Student: Which surface of the target does this antibody Fv cover?

Tutor: The target is a symmetrical bis(5'-nucleosyl)-tetraphosphatase from Clostridia. The Fv covers parts of three helices and adjoining loops, where hydrophobic side chains lie among polar and charged ones. Every structure and binding effect here is a computed estimate, not a measurement.

Student: The target sequence is: MTEREKIRLLQEMISQKRLKHSLAVRDVAVDLAKEYGADIKKARTAGLLHDSAKGISNDNLLQMAQEFGIVVDDVISTVPSLLHGPIGAKLVQKEFGIEDKEILNAIKIHTLGAEEMTILEKIIFIADYIEPNRTCAGLDELRKKARVNLDSAIRIACDRTLKYHIRNEDLIHPQTLATRNAFLRKDG

The starting design is: VH: EVQLVQSGAEVKKPGSSVKVSCKASGGSFSIASFSWVRQAPGQGLEWMGGIFVLLDSTNYAQKFQGRVTITADESTSTAYMELSSLRSEDTAVYYCARLARPDDTYLESWGQGTLVTVSS VL: NFMLTQPHSVSESPGKTVTISCTRSSGSIGSNAVYWYQQRPGSAPTTVIYRNDQRASGVPDRFSGSIDSSSNSASLTISGLKTEDEADYYCQSADSNGKILVFGGGTKLTVL

This is the structural model for those sequences.
């Protein structure tokens, strides 16, 4: 499947606004892969496809989790949008024919991260956070950090996510904290 | 591009059933959602129900609940609508339509329509 | 459970402007996207406006859509009317969950 074909299929799955974001994430992921010596083709594919499930309603995400045997904990049952990573990985495999487990896992964990991540998984996690259509304050400093110290950038992104959820009185998934702590230790 | 081709016109007796097919080409069938919309002669468009193929998940308008069954066959890329206990009031053109995205509400692509005539 | 109410018919001369209203009976018109379809006799509907105010590909810019929260309605406006605009026009929206779709009753536009 060519990239043009992937984009055409994505237009059937996600909104134009989400597609614009996905294209930006693809481009940032490619740039970071060049910077860190990672697989450029895998970064391109994972970045482009990472939000494939963002067009799926919360009710359907929960039903798909049941159908695909994906575990739904208490936080996820309350915030089903957290399933778009794991469900996205399944959709990318099924609809785009992607079998590469590193690409699929980068998509699966891109929202919450993990304590141990491959270089590709780190790149997708941070590219999603820093792509140029994002206009949050302080992102220019984070974008600079991401090009020199990827682990430090990931920890900072986790800090910002935690502060955001505390401020908005949102439920916080424990994995965000676990990712943050693991990457704080790596700075260490 | 998505194309929807429906089965041909049918003449049915009151009390019988009709099953209209809608063969899709272009796009991905498994992640698609389809709706069925009917139009009686001289009347407006009326949504009957829909299906999300991947989950085999259906929703029906209350008016048709219990009489309509919408299904999909991935192996043939074909959606079906079956309407039972036909009455003369069910005489209409029946359209299938594909939603732009699985959980969208936009009927982007339409079939050519199938005339079903119910007469004694 | 809601209805979309349209005028049964509207007519106007070539070159003039018409507005077709679509009023939602319960719930906010702004809570779900509104779509507008054109249907000529013997043909399937085709889209003119999607997501309240976006023109479908190939639709002339004299077609426009809008939402008015105060009257709980959507509108299709056609300026510079041409005889080819003579058709039936339907609005469509969905319930709060996006699972049940609802059409307006339709409006017959005559260009004289």

Numbering runs sequentially along each chain. Which word fits the predicted binding of the heavy-chain S28V variant: stronger or weaker?

Tutor: Weaker, by a lot. In CDR-H1, this serine makes a backbone hydrogen bond to target E12 and a hydrogen bond to target E95. Valine is branched and has no hydroxyl, but the variant cannot be placed reliably on the target, so its contacts are unknown. The starting design remains the incumbent, the best so far.

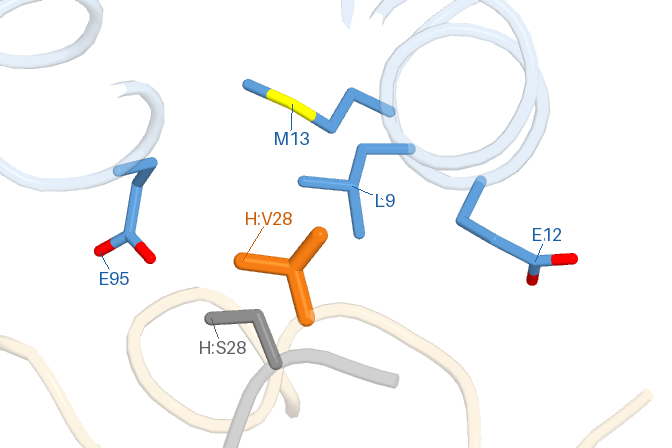
Heavy-chain S28V is shown with the old side chain gray, the new one orange, and target L9, E12, M13 and E95 blue. In every panel, a dashed line is a polar contact in that particular model; some don't hold up in repeat predictions, and the text doesn't count them.

Student: Would heavy-chain F52L/R101L be predicted to bind less well than the incumbent?

Tutor: No, better binding is predicted, and both substitutions carry forward. In CDR-H2, phenylalanine rests against target N60, which the smaller leucine only grazes. In CDR-H3, arginine lies along target E12, M13, I14 and S15, and leucine keeps the first three. Heavy-chain P102 gains target M13, while heavy-chain L54 shifts from target K94 to L91. Leucine may suit the nonpolar M13 and I14, but neither substitution can be credited alone.

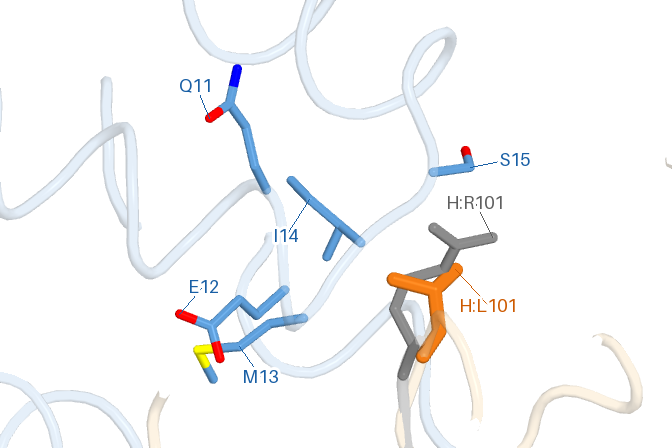
Heavy-chain R101L is shown with target Q11 through S15.

Student: Up, down or flat: predicted binding after heavy-chain S28V on this incumbent?

Tutor: Sharply down, so serine stays. Here it makes only the backbone hydrogen bond to target E12, yet the valine variant again has no dependable placement. Losing the bond to target E95 therefore seems an insufficient explanation; branching may disturb the loop.

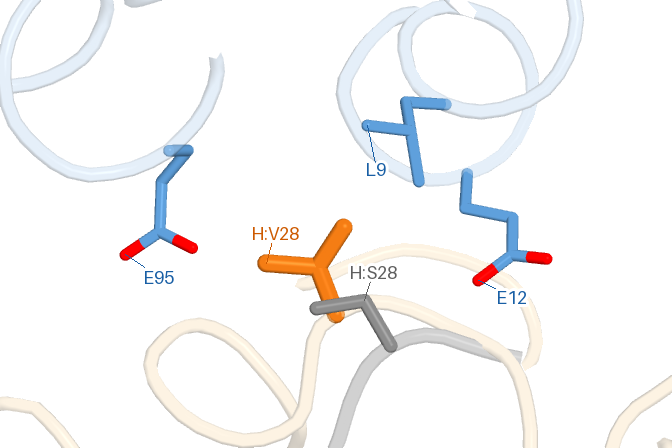
Heavy-chain S28V is shown with target L9, E12 and E95.

Student: Would heavy-chain L54I/A100P be expected to raise or lower binding?

Tutor: Lower it, most likely, so neither is kept. Isoleucine in CDR-H2 trades leucine's hydrophobic partners, target M64 and L91, for K94. Proline in CDR-H3, like alanine, hardly reaches target E12. Nearby, heavy-chain L101 exchanges target E12 and I14 for I56, and heavy-chain D103 loses its bond to the backbone of target S57. Either substitution could be responsible.

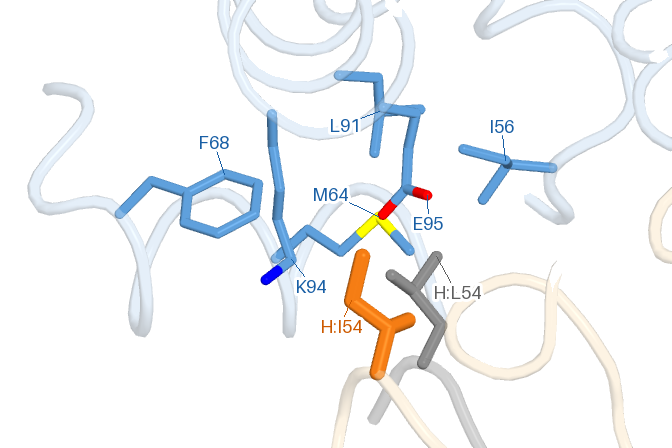
Heavy-chain L54I is shown with target residues including M64, L91 and K94.

Student: Frankly, is heavy-chain A32S bad news for predicted binding?

Tutor: Yes, predicted binding suffers, and alanine stays. Neither residue at this CDR-H1 position touches the target consistently, so the contacts do not explain the drop.

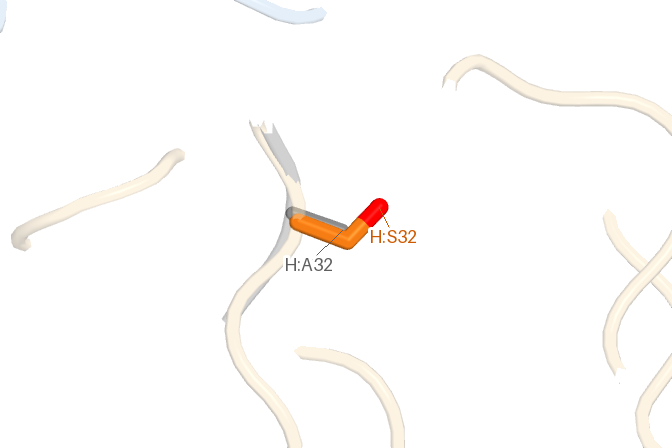
Heavy-chain A32S is shown with no target residue close enough to draw.

Student: Is modelled binding stronger or weaker with heavy-chain D104P?

Tutor: Much weaker, and the incumbent stands. This CDR-H3 aspartate has no lasting target contact, yet the proline variant yields no trustworthy complex. Proline restricts the backbone and might distort the loop beside heavy-chain D103, which hydrogen-bonds to target S57 and N60.

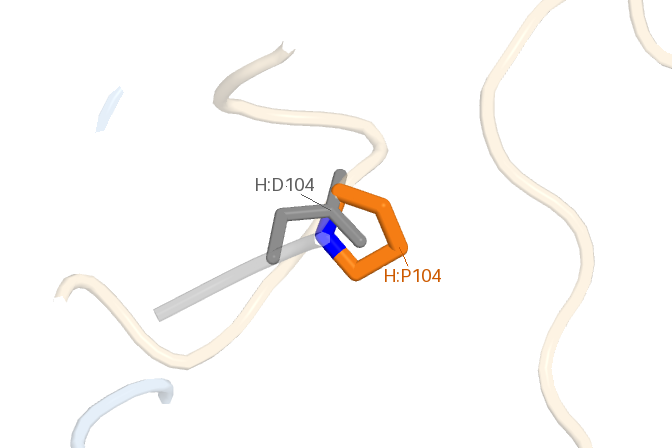
Heavy-chain D104P is shown with no target residue within drawing range.

Student: Would heavy-chain L101K be expected to bind less well than the incumbent?

Tutor: Yes, weaker binding is predicted, so leucine stays. Lysine still lies against target E12, M13 and I14 and adds a hydrogen bond to the backbone of Q11, but heavy-chain P102 loses target M13. This patch seems to prefer an uncharged hydrophobic partner, even over an extra hydrogen bond.

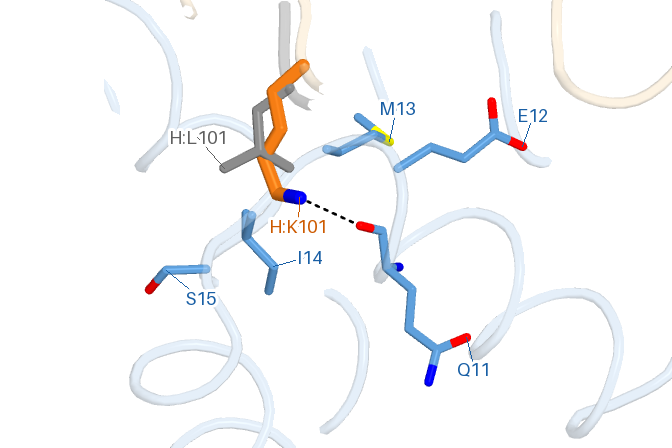
Heavy-chain L101K is shown with target Q11 through S15.

Student: Up, down or flat: computed binding after heavy-chain L54I/L101K?

Tutor: Far down, and both are discarded. Isoleucine keeps target M64 but swaps L91 for K94, while lysine retains only target I14. Heavy-chain P102 again loses target M13. Heavy-chain S28 regains its bond to target E95, which apparently cannot offset the thinner hydrophobic packing.

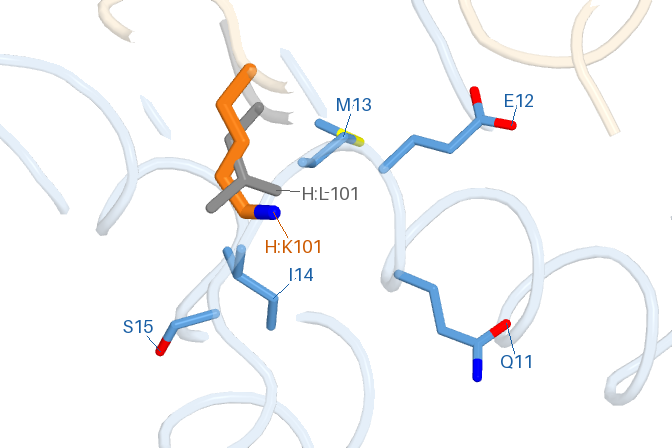
Heavy-chain L101K is shown beside target Q11, E12, M13, I14 and S15.

Student: Should heavy-chain P102H/light-chain A33G be expected to raise or lower binding?

Tutor: Lower it greatly, most likely, so the incumbent holds. The CDR-H3 proline sits against target M13, whereas the CDR-L1 alanine has no regular target partner. The variant's position on the target is too uncertain to describe, and the two effects cannot be separated.

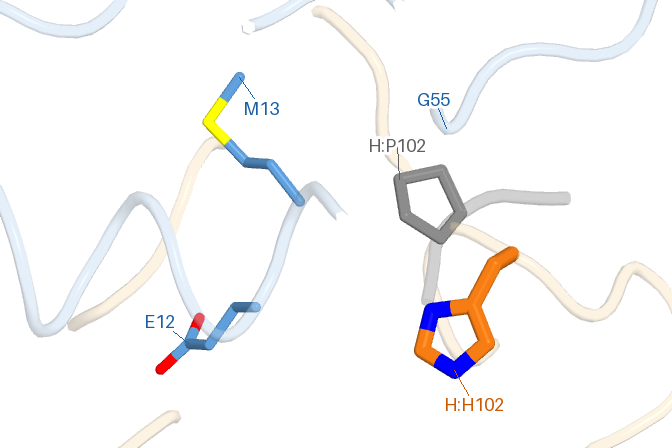
Heavy-chain P102H is shown with target E12, M13 and G55.

Student: Is heavy-chain D56G bad news for modelled binding?

Tutor: No, good news: predicted binding rises, and this variant becomes the incumbent. Neither residue steadily touches the target, so contacts offer no explanation. Glycine may ease the turn of CDR-H2, or removing a negative charge may help.

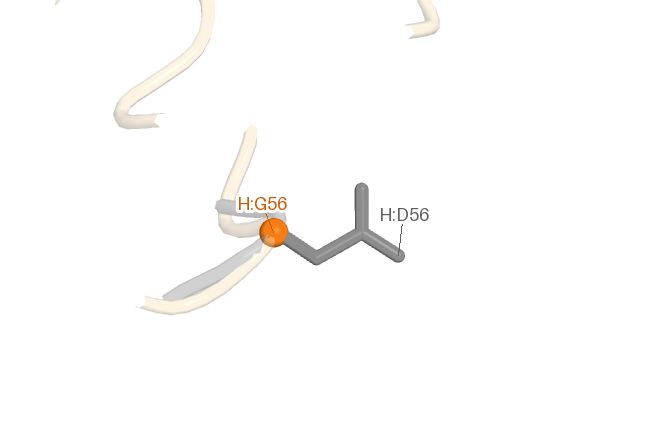
Heavy-chain D56G is shown with no target residue near enough to include.

Student: With that glycine in place, is predicted binding stronger or weaker after heavy-chain S28V?

Tutor: Far weaker again, so serine is retained. It has the backbone hydrogen bond to target E12, while the valine variant finds no convincing fit. The same result on different backgrounds suggests a local requirement of CDR-H1.

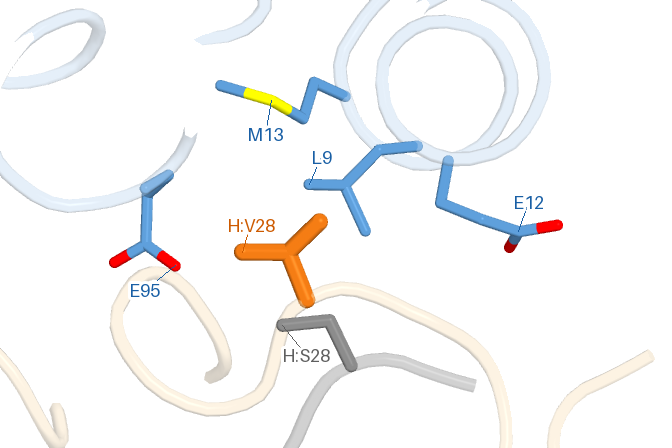
Heavy-chain S28V is shown beside target L9, E12, M13 and E95.

Student: Is heavy-chain L55V predicted to bind less well than the incumbent?

Tutor: No, better binding is expected, and valine carries forward. It keeps leucine's contacts with target N60, Q63 and M64 and adds a backbone hydrogen bond to Q63. Heavy-chain L52 now settles against target N60, and heavy-chain S57 hydrogen-bonds to that same residue. The shorter side chain plausibly lets CDR-H2 sit closer to the helix.

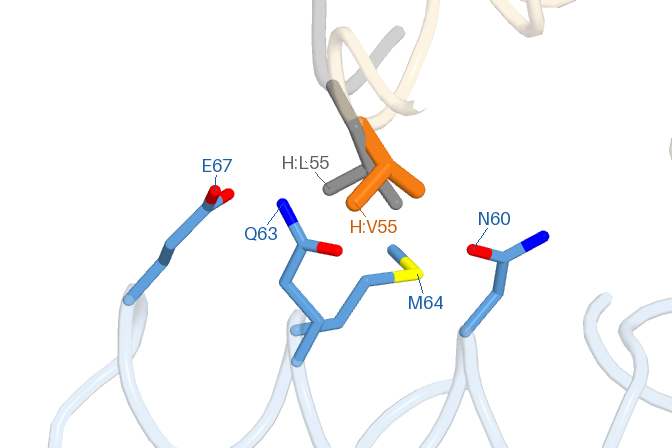
Heavy-chain L55V is shown with target N60, Q63, M64 and E67.

Student: Up, down or flat: predicted binding after heavy-chain P102K?

Tutor: Steeply down, so proline stays. Proline touches only target M13, whereas lysine spans E12, M13 and I14 and bonds to the backbone of Q11. Other contacts appear too, but heavy-chain I31 loses target E12, and CDR-H2 loses its new hydrogen bonds to target Q63 and N60. Proline's rigid ring may hold an arrangement that serves the wider interface.

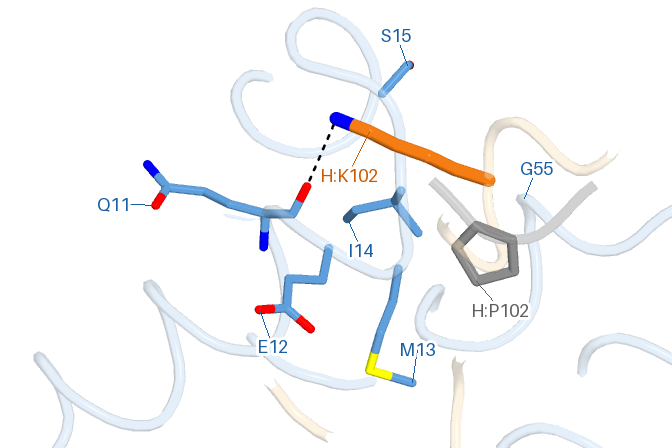
Heavy-chain P102K is shown with target Q11 through S15 and G55.

Student: Would heavy-chain R98S/light-chain K99L be expected to raise or lower binding?

Tutor: Lower it severely, most likely, and neither is adopted. The CDR-H3 arginine forms a salt bridge with target E12, and the CDR-L3 lysine forms one with target D59. Neutral replacements cannot make these, and no reliable complex emerges. The charge pairs probably matter, though their separate shares are unknown.

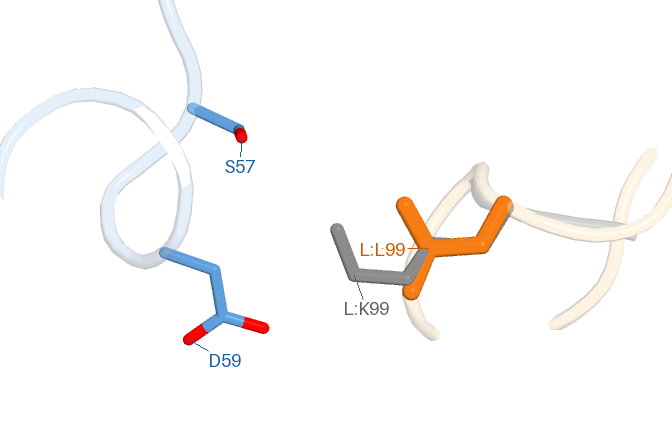
Light-chain K99L is laid onto the earlier design's pose, with target S57 and D59.

Student: Plainly, is heavy-chain V55R/D103V bad news for computed binding?

Tutor: Yes, predicted binding suffers badly, and the incumbent stays. A long, charged arginine replaces the compact valine against target N60, Q63 and M64, while the other substitution removes the aspartate that hydrogen-bonds to target S57 and N60. The variant's placement is unresolved, so crowding and lost hydrogen bonds are both only possibilities.

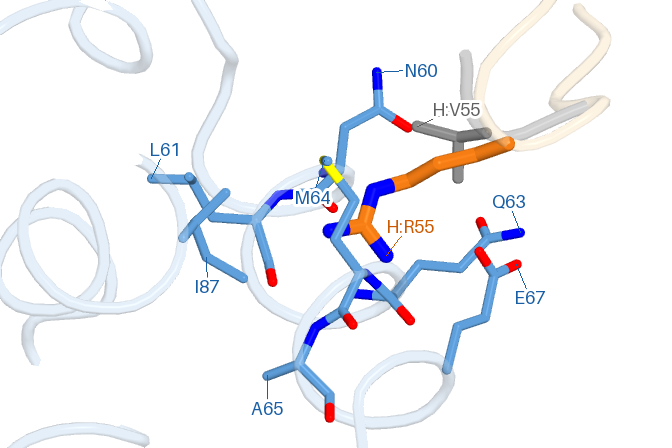
Heavy-chain V55R is laid onto the earlier design's pose, with target residues including N60, Q63, M64 and E67.

Student: Which design comes out best overall?

Tutor: Heavy-chain F52L/L55V/D56G/R101L, which is predicted to bind far better than the start and has a confidently modelled interface. Its sequence is: VH: EVQLVQSGAEVKKPGSSVKVSCKASGGSFSIASFSWVRQAPGQGLEWMGGILVLVGSTNYAQKFQGRVTITADESTSTAYMELSSLRSEDTAVYYCARLALPDDTYLESWGQGTLVTVSS VL: NFMLTQPHSVSESPGKTVTISCTRSSGSIGSNAVYWYQQRPGSAPTTVIYRNDQRASGVPDRFSGSIDSSSNSASLTISGLKTEDEADYYCQSADSNGKILVFGGGTKLTVL

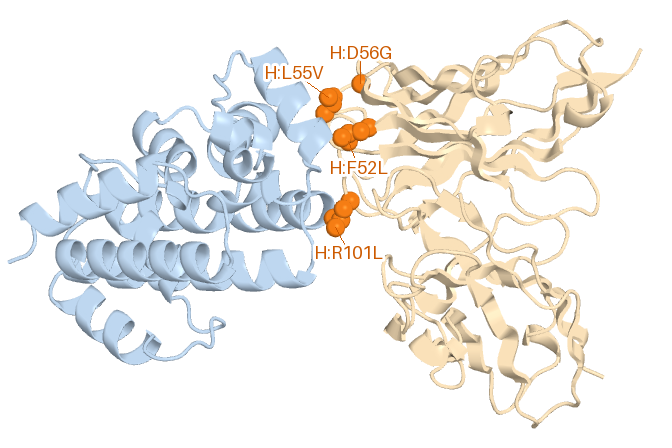
The whole final complex is shown with the target pale blue, the binder pale orange and side chains that differ from the start as orange spheres.

Student: What does this target want from a binder?

Tutor: The predictions favor modestly sized hydrophobic side chains on two patches. Heavy-chain I31, L101 and P102 cover target M13 and its neighbors, while heavy-chain L52, L54 and V55 cover target N60, Q63, M64 and L91. Shape counts, since valine outperforms leucine at heavy-chain position 55.

Around these patches, the favored design keeps heavy-chain R98 and light-chain K99 opposite the acidic target E12 and D59. Heavy-chain S28, S30, S57 and D103 supply hydrogen bonds. Heavy-chain A32, G56 and D104 are preferred over the alternatives tried, despite making no steady contact.

In the heavy chain, the predictions disfavor valine at 28, lysine at 101 or 102, and proline at 104. Isoleucine at 54 and removal of the salt bridges also look unfavorable, though that evidence comes only from paired substitutions.